# A nanobody against a head-tail adaptor protein

The target, a head-tail adaptor protein from Micrococcaceae: MIFHDRVTVKNPGGTDPKGYPLPDVILGTFPAQVNPIRSTESIERGVPPLMAYYRLVIGKTGGKQMSLKSKVIWHGRTFSIEGDMEQWRVNNRLHHYEATLKS

The starting nanobody: QVKLEESGGGLVQAGGSLRLSCAASGRTFSIYSMGWFRQTPGKERELVAAISWRRGDTHYADSVKGRFTISRDNAKSTVYLQMNSLKPEDTAVYYCAAKLRGFIYDYWGPGTQVTVSS

Predicted starting complex, target first:
């Protein structure tokens, strides 16, 4: 699988001892593929016809660090994860992850 | 709860080496996944290297692959970062961090300064 994009992944930084949230942390920049979700799929999901959602395809290294609390930075834009990270397996072995990104 | 404290930072010439240590106290060290992060002023903390608690699997930022090595000694409750072939762009405050479960590092040391002169 050839990835033509790069995305930066950020996670929450946890909390300090007093319970206040720490700033987000950068986990890295990873090869990925980011494509706009077409109007038909957006309508099916109840989203306005503008391209508000994107499909992320990311390899094992980046995907293993991501959860629904992760943020994805692509071309200076910050996206959140809609739903959860989807594992894709080939021959019962983890191959890559996919997710829906929302701006 | 775990308490983390880094040591081994300092001033070093480009091309040189340093070894950072992170001593852990409190809870059983072996159940934590550990990471080293670094931060320059005005930027977010960035993951440099990580080591899992279960299998000891490691992960490295692309910028340090082949130069840095993370390791852990569960008997001493210590994680190490061996930093070789240092470059001026490696200059930063280095933080040791721990996570118990999930994806969030909740436990942090106070940090140690590494300065690489050209």

In the starting model, much of the contact comes from the nanobody's framework. Its Arg45 and Leu47 form backbone hydrogen bonds with target Ile26, while Phe37 and Trp108 rest on target Val25. Binder Glu44 and Asp62 make salt bridges to target Lys10 and Arg6, respectively. From CDR2, His59 meets target Phe30. From CDR3, Phe103 lies against target Gln65, Met66 and Ser67, and Ile104 against target Pro12.

All structures and binding effects here are computed, not measured, and may be mistaken. Residues are numbered sequentially along each chain, without an antibody numbering scheme. Every change is in the nanobody, and each mutant is built on and compared with the template, the best design up to that point.

## The CDR3 and CDR2 loops

With p.Ile104Tyr, computed binding goes down. Binder Ile104 sits against target Pro12, whereas the tyrosine mutant has no reliable docked position. A compact aliphatic side chain may fit beside the proline better than a long aromatic one.

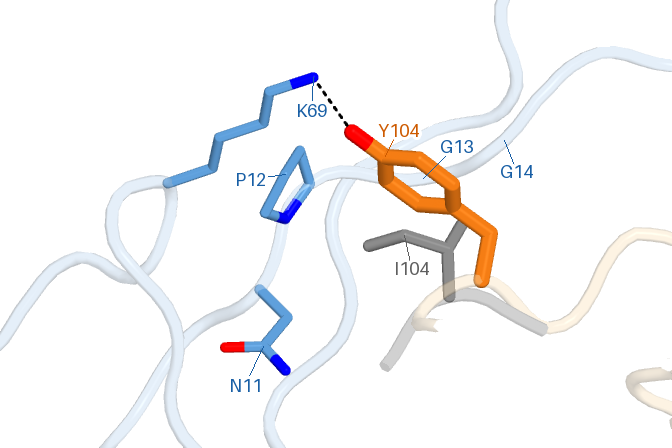
The p.Ile104Tyr change near target Asn11, Pro12, Gly13, Gly14 and Lys69, with the old side chain gray, the new one orange and target residues blue. Each close-up shows one of several predicted models, with close polar atoms joined by dashes; the text counts only contacts that most of the models share.

The CDR2 change p.Ser52Asp is predicted to strengthen binding. Neither serine nor aspartate keeps a steady hold on the target, although binder Arg45 gains a contact with target Leu22. The contacts offer no direct explanation for the gain. This mutant becomes the template.

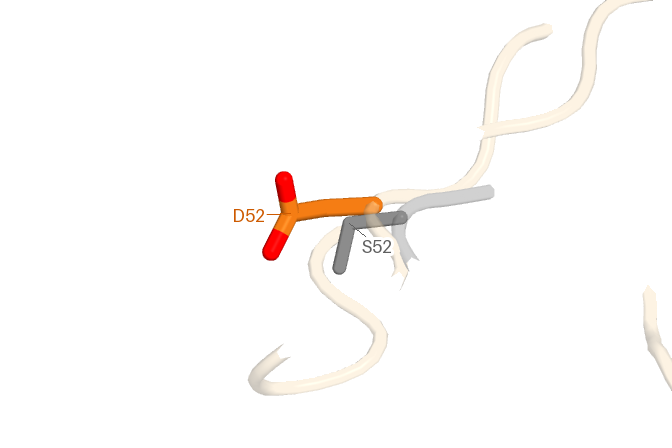
The p.Ser52Asp change, with no target residue close enough to be drawn.

For p.Lys99Thr, the predicted effect is strongly negative. Neither residue touches the target consistently, but binder Phe103 loses target Met66 and Ser67, and binder Arg45 loses target Leu22. The long lysine may help hold CDR3 in shape, which a short, branched threonine might not do.

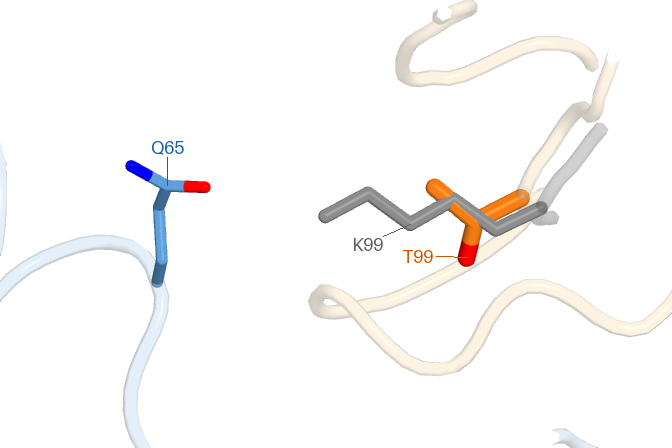
The p.Lys99Thr change beside target Gln65.

Computed binding falls sharply with p.Tyr105Asn. In this template binder Tyr105 only grazes target Gly13 and Gly14, yet with asparagine the complex cannot be placed with confidence. Such light contact hardly explains the loss, so the ring may also support its own loop.

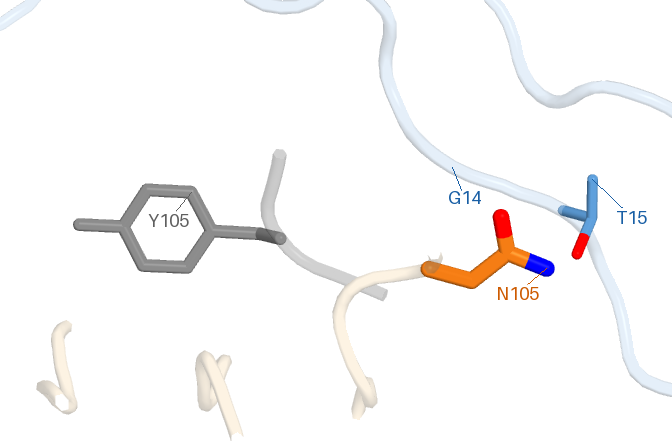
The p.Tyr105Asn mutant laid onto the template's pose, near target Gly14 and Thr15.

The triple mutant p.Arg55Asp/p.Phe103Tyr/p.Asp106Arg has a positive predicted effect. Binder Arg55 had no stable partner, while Asp55 forms a salt bridge with target Lys64, against which binder Asp52 now also rests. Position 103 gives up its packing on target Gln65 to Ser67 and a hydrogen bond to the backbone of target Asn11, leaving only a brush with Ser67. Position 106 loses its faint contact with target Gly14 and Thr15.

The framework adjusts too: Phe37 reaches target Leu27 and Leu47 reaches target Gln65, while Arg45 and Trp108 each lose a hydrogen bond to the target backbone. The new charge pair is a plausible source of the gain, but the changes cannot be credited separately. All three pass into the template.

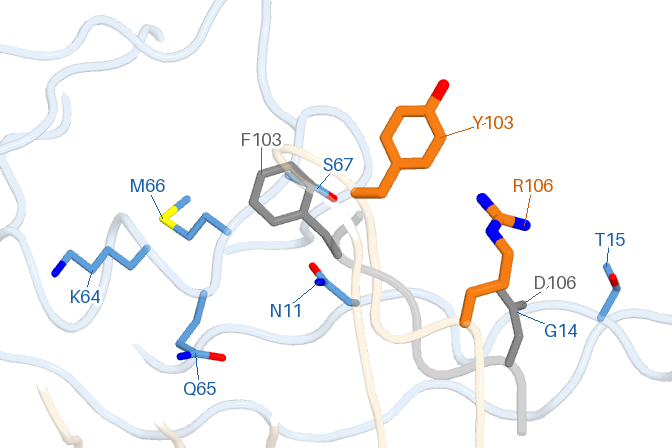
The p.Phe103Tyr and p.Asp106Arg changes among target Asn11, Gly14, Thr15 and Lys64 to Ser67.

Next, p.Tyr103Asp raises computed binding. The tyrosine skimmed target Ser67, and the aspartate only skims Asn11, Met66 and Ser67. Elsewhere, binder Asp52 gains a salt bridge to target Lys64, and binder Arg106 comes close to the similarly charged target Lys69. Shedding a little-used ring may let CDR2 settle against Lys64. The template now carries Asp103.

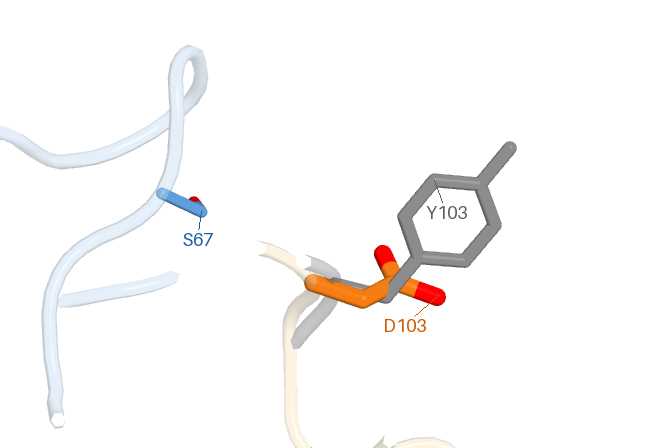
The p.Tyr103Asp change next to target Ser67.

## Around target Arg89, Gln65 and Lys60

With p.Arg54Ile, computed binding stays about level. Binder Arg54 lies near target Arg89, a potentially repulsive pairing, and isoleucine removes it without finding a partner. The like charges apparently cost little, so the template keeps its arginine.

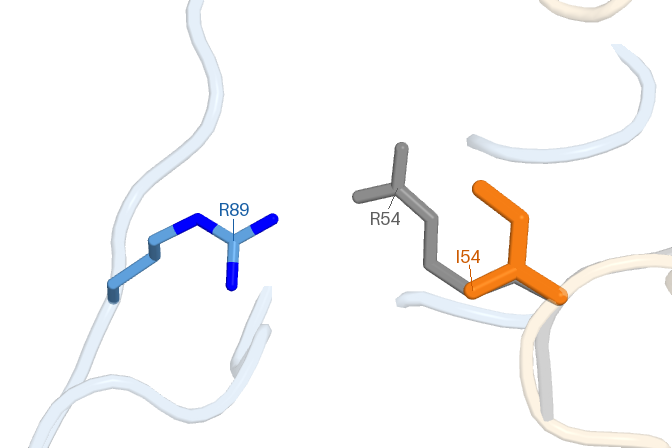
The p.Arg54Ile change near target Arg89.

The mutant p.Tyr105Ile is predicted to weaken binding greatly. In the current template, binder Tyr105 lies against target Leu27 and hydrogen-bonds to target Gln65. With isoleucine, no dependable pose emerges. Hydrophobicity alone seems insufficient without tyrosine's reach, flat ring and hydroxyl.

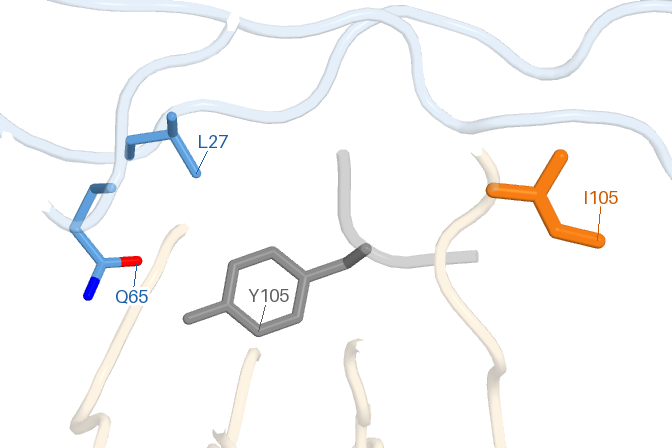
The p.Tyr105Ile mutant laid onto the template's pose, with target Leu27 and Gln65.

The predicted effect of p.Ala50Arg/p.His59Phe/p.Tyr105Phe is negative. Binder Arg50 forms a hydrogen bond to target Gln65, which alanine hardly reached. Phe59 keeps histidine's contact with target Thr61 but loses Phe30. Phe105 leaves target Leu27 and Gln65 and merely brushes Gly13 and Gly14. Binder Leu47 also comes off target Gln65, and Asp52 no longer packs against Lys64. The new hydrogen bond may not repay these losses, though no single change can be blamed.

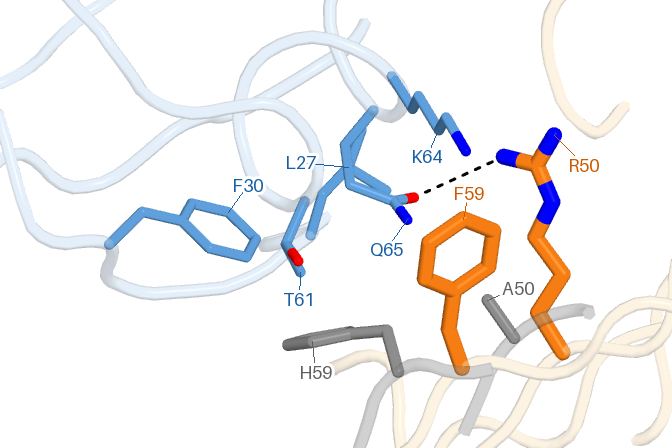
The p.His59Phe and p.Ala50Arg changes among target Leu27, Phe30, Thr61, Lys64 and Gln65.

The conservative p.Asp57Glu leaves computed binding essentially unchanged. Both acids form salt bridges with target Lys60 and Lys64. The longer glutamate also rests on target Lys60 and Thr61, while binder His59 loses Thr61. With the charge preserved, the extra length seems to matter little, and Asp57 stays.

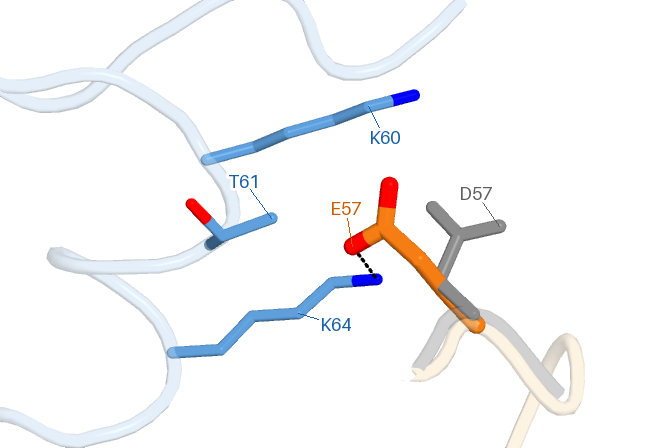
The p.Asp57Glu change with target Lys60, Thr61 and Lys64.

For p.His59Val, the predicted effect is neutral. Histidine touches target Phe30 and Thr61, and valine touches Thr61 and Gln65. This looks like an even exchange of packing partners, and the template retains His59.

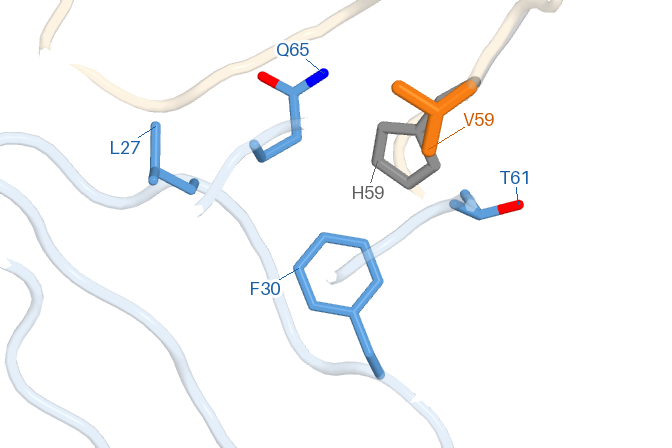
The p.His59Val change among target Leu27, Phe30, Thr61 and Gln65.

## The target's Pro12 loop and the surfaces beyond

Computed binding drops steeply for p.Arg54Tyr/p.Ile104Val/p.Tyr105Met, and the nanobody shifts on the target. Binder Tyr54 has no steady partner, where arginine lay near target Arg89. Position 104 moves from target Asn11 and Pro12 to Lys69, and position 105 from Leu27 and Gln65 to Pro12 and Gly13. Binder Arg106 now hydrogen-bonds to target Gln65. Losing Tyr105 is a likely contributor, given the single changes there, but the other two may share responsibility.

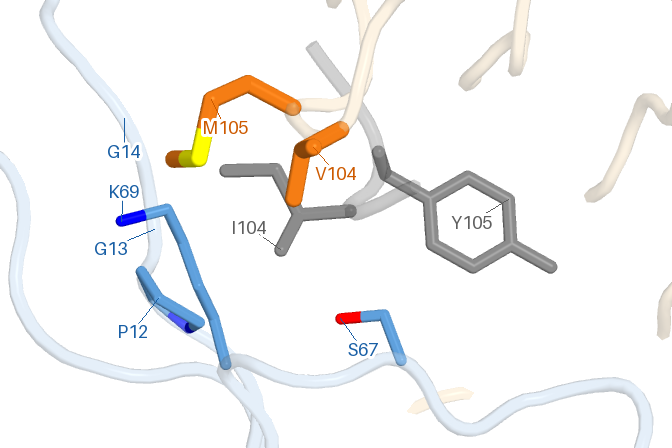
The p.Ile104Val and p.Tyr105Met changes, with the old binder laid onto the new pose near target Pro12, Gly13, Gly14, Ser67 and Lys69.

The change p.Asp57Leu is predicted to weaken binding severely. The salt bridges from position 57 to target Lys60 and Lys64 disappear, and the nanobody docks differently, with the leucine against target Trp88, Val90, His95 and His96. Leucine is close to aspartate in size but uncharged. Since glutamate is tolerated, the negative charge is probably what helps hold the original pose.

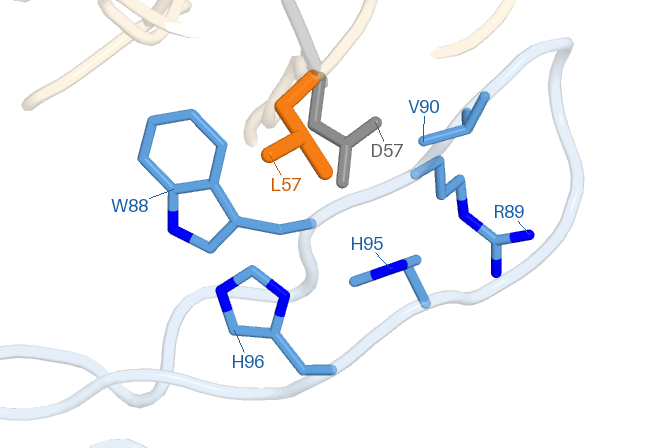
The p.Asp57Leu change, with the old binder laid onto the new pose near target Trp88, Arg89, Val90, His95 and His96.

With p.Tyr105Glu, the predicted effect is heavily negative. The contacts with target Leu27 and Gln65 give way to a different pose, in which the glutamate hydrogen-bonds to target Tyr54 and forms a salt bridge with target Arg77. A carboxylate probably suits the nonpolar Leu27 poorly, and its new partners do not appear to compensate.

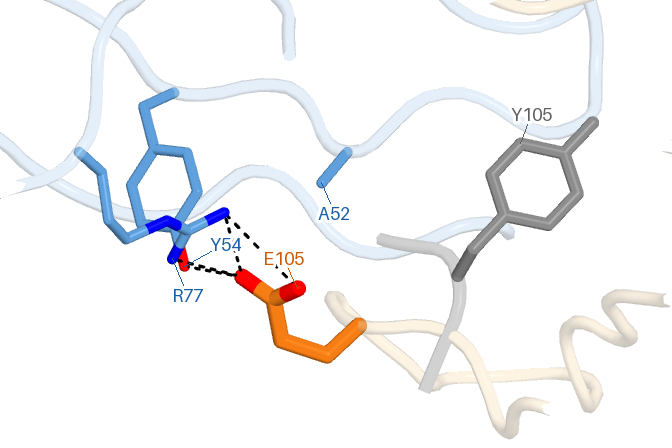
The p.Tyr105Glu change, with the old binder laid onto the new pose near target Ala52, Tyr54 and Arg77.

## Across target Leu27, Lys64 and Arg89

Made on the current template, p.Tyr105Asn again sends computed binding far down. The tyrosine's contacts with target Leu27 and Gln65 are replaced by no convincing pose at all. Asparagine can form hydrogen bonds, but presumably lacks the length and nonpolar surface to serve both partners.

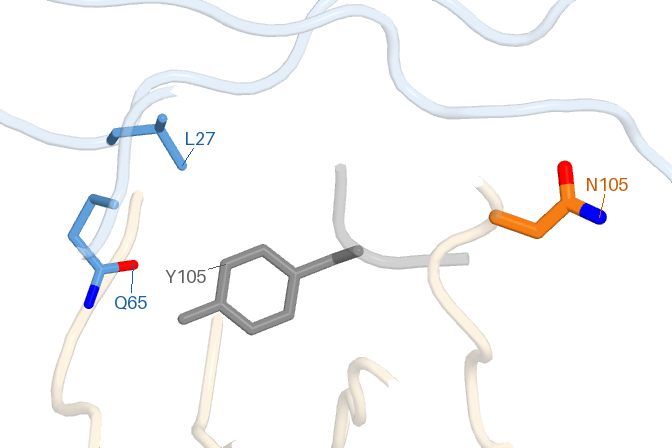
The p.Tyr105Asn mutant laid onto the template's pose, beside target Leu27 and Gln65.

The combination p.Asp52Asn/p.Tyr105Phe/p.Arg106Lys is predicted to weaken binding by a wide margin. Binder Asn52 loses aspartate's packing and salt bridge with target Lys64, and binder Asp55 loses its own bridge to that lysine. Phe105 drifts from target Leu27 and Gln65 to the fringe of Pro12 and Gly13. Lys106 just reaches target Gly14, whereas arginine lay near Lys69. Each change is chemically modest, but together they disturb both the charge pairing and the tyrosine site, and their shares cannot be separated.

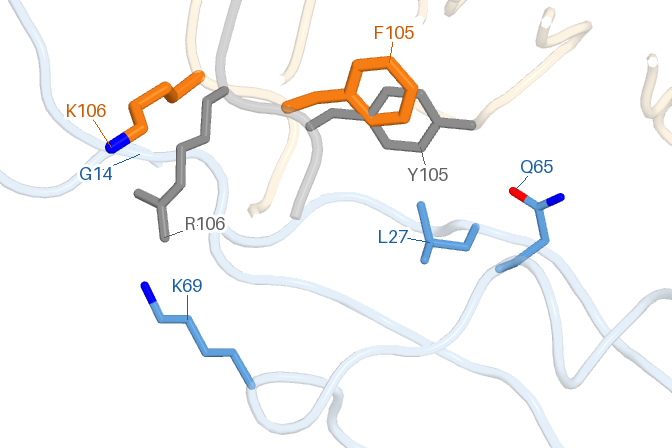
The p.Tyr105Phe and p.Arg106Lys changes with target Gly14, Leu27, Gln65 and Lys69.

Computed binding is much the same with p.Arg54Phe. Like isoleucine, phenylalanine ends the proximity to target Arg89 and makes no lasting contact. In the framework, Glu46 gains packing on target Ile26, while Glu44 nears the similarly charged target Asp24. Position 54 seems to contribute little, and the change is not kept.

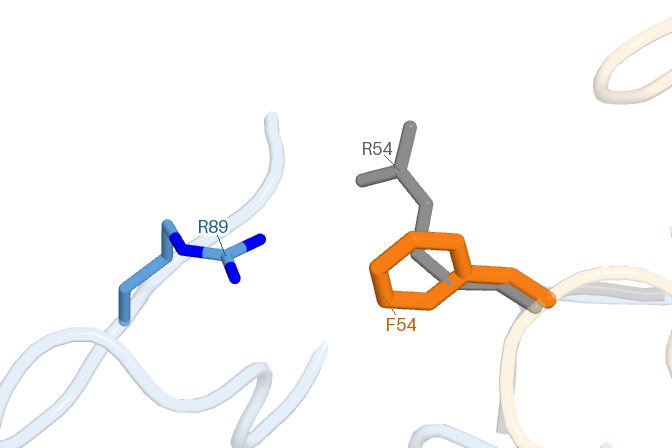
The p.Arg54Phe change near target Arg89.

## What this target wants from a binder

The best design overall carries p.Ser52Asp/p.Arg55Asp/p.Phe103Asp/p.Asp106Arg. Its interface is modelled confidently, and it is predicted to bind far more strongly than the starting nanobody.

Its sequence: QVKLEESGGGLVQAGGSLRLSCAASGRTFSIYSMGWFRQTPGKERELVAAIDWRDGDTHYADSVKGRFTISRDNAKSTVYLQMNSLKPEDTAVYYCAAKLRGDIYRYWGPGTQVTVSS

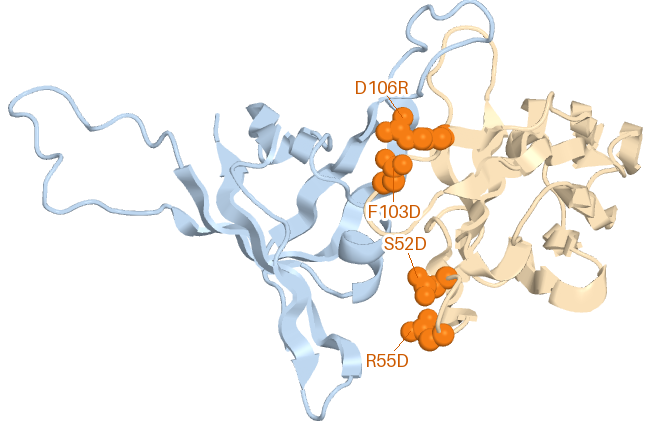
The final complex, with the target pale blue, the binder pale orange and side chains that differ from the start as orange spheres.

The predictions favor a framework lying along target Val25 to Leu27, with backbone hydrogen bonds to Ile26 and acidic partners for Arg6 and Lys10. These framework residues persist in the final interface, though none is tested by a change.

In CDR2, they favor negative charge facing the target's helical lysines. Binder Asp52, Asp55 and Asp57 all pair with target Lys64, and Asp57 also with Lys60. Either acid serves at 57, while leucine is best avoided.

In CDR3, they favor tyrosine at 105, spanning target Leu27 and Gln65. Every mutant that replaces it has lower computed binding, although phenylalanine and methionine appear only alongside other changes. Ile104, against target Asn11 and Pro12, is preferred to tyrosine. Lys99, which in the final model hydrogen-bonds to the backbone of target Lys64, is preferred to threonine, and aspartate is preferred to tyrosine at 103.

Binder positions 54 and 59 look more permissive, and removing the like-charge pair with target Arg89 brings no predicted benefit. The predictions mainly warn against stripping acidic partners from the target's lysines or giving up the nanobody's Tyr105.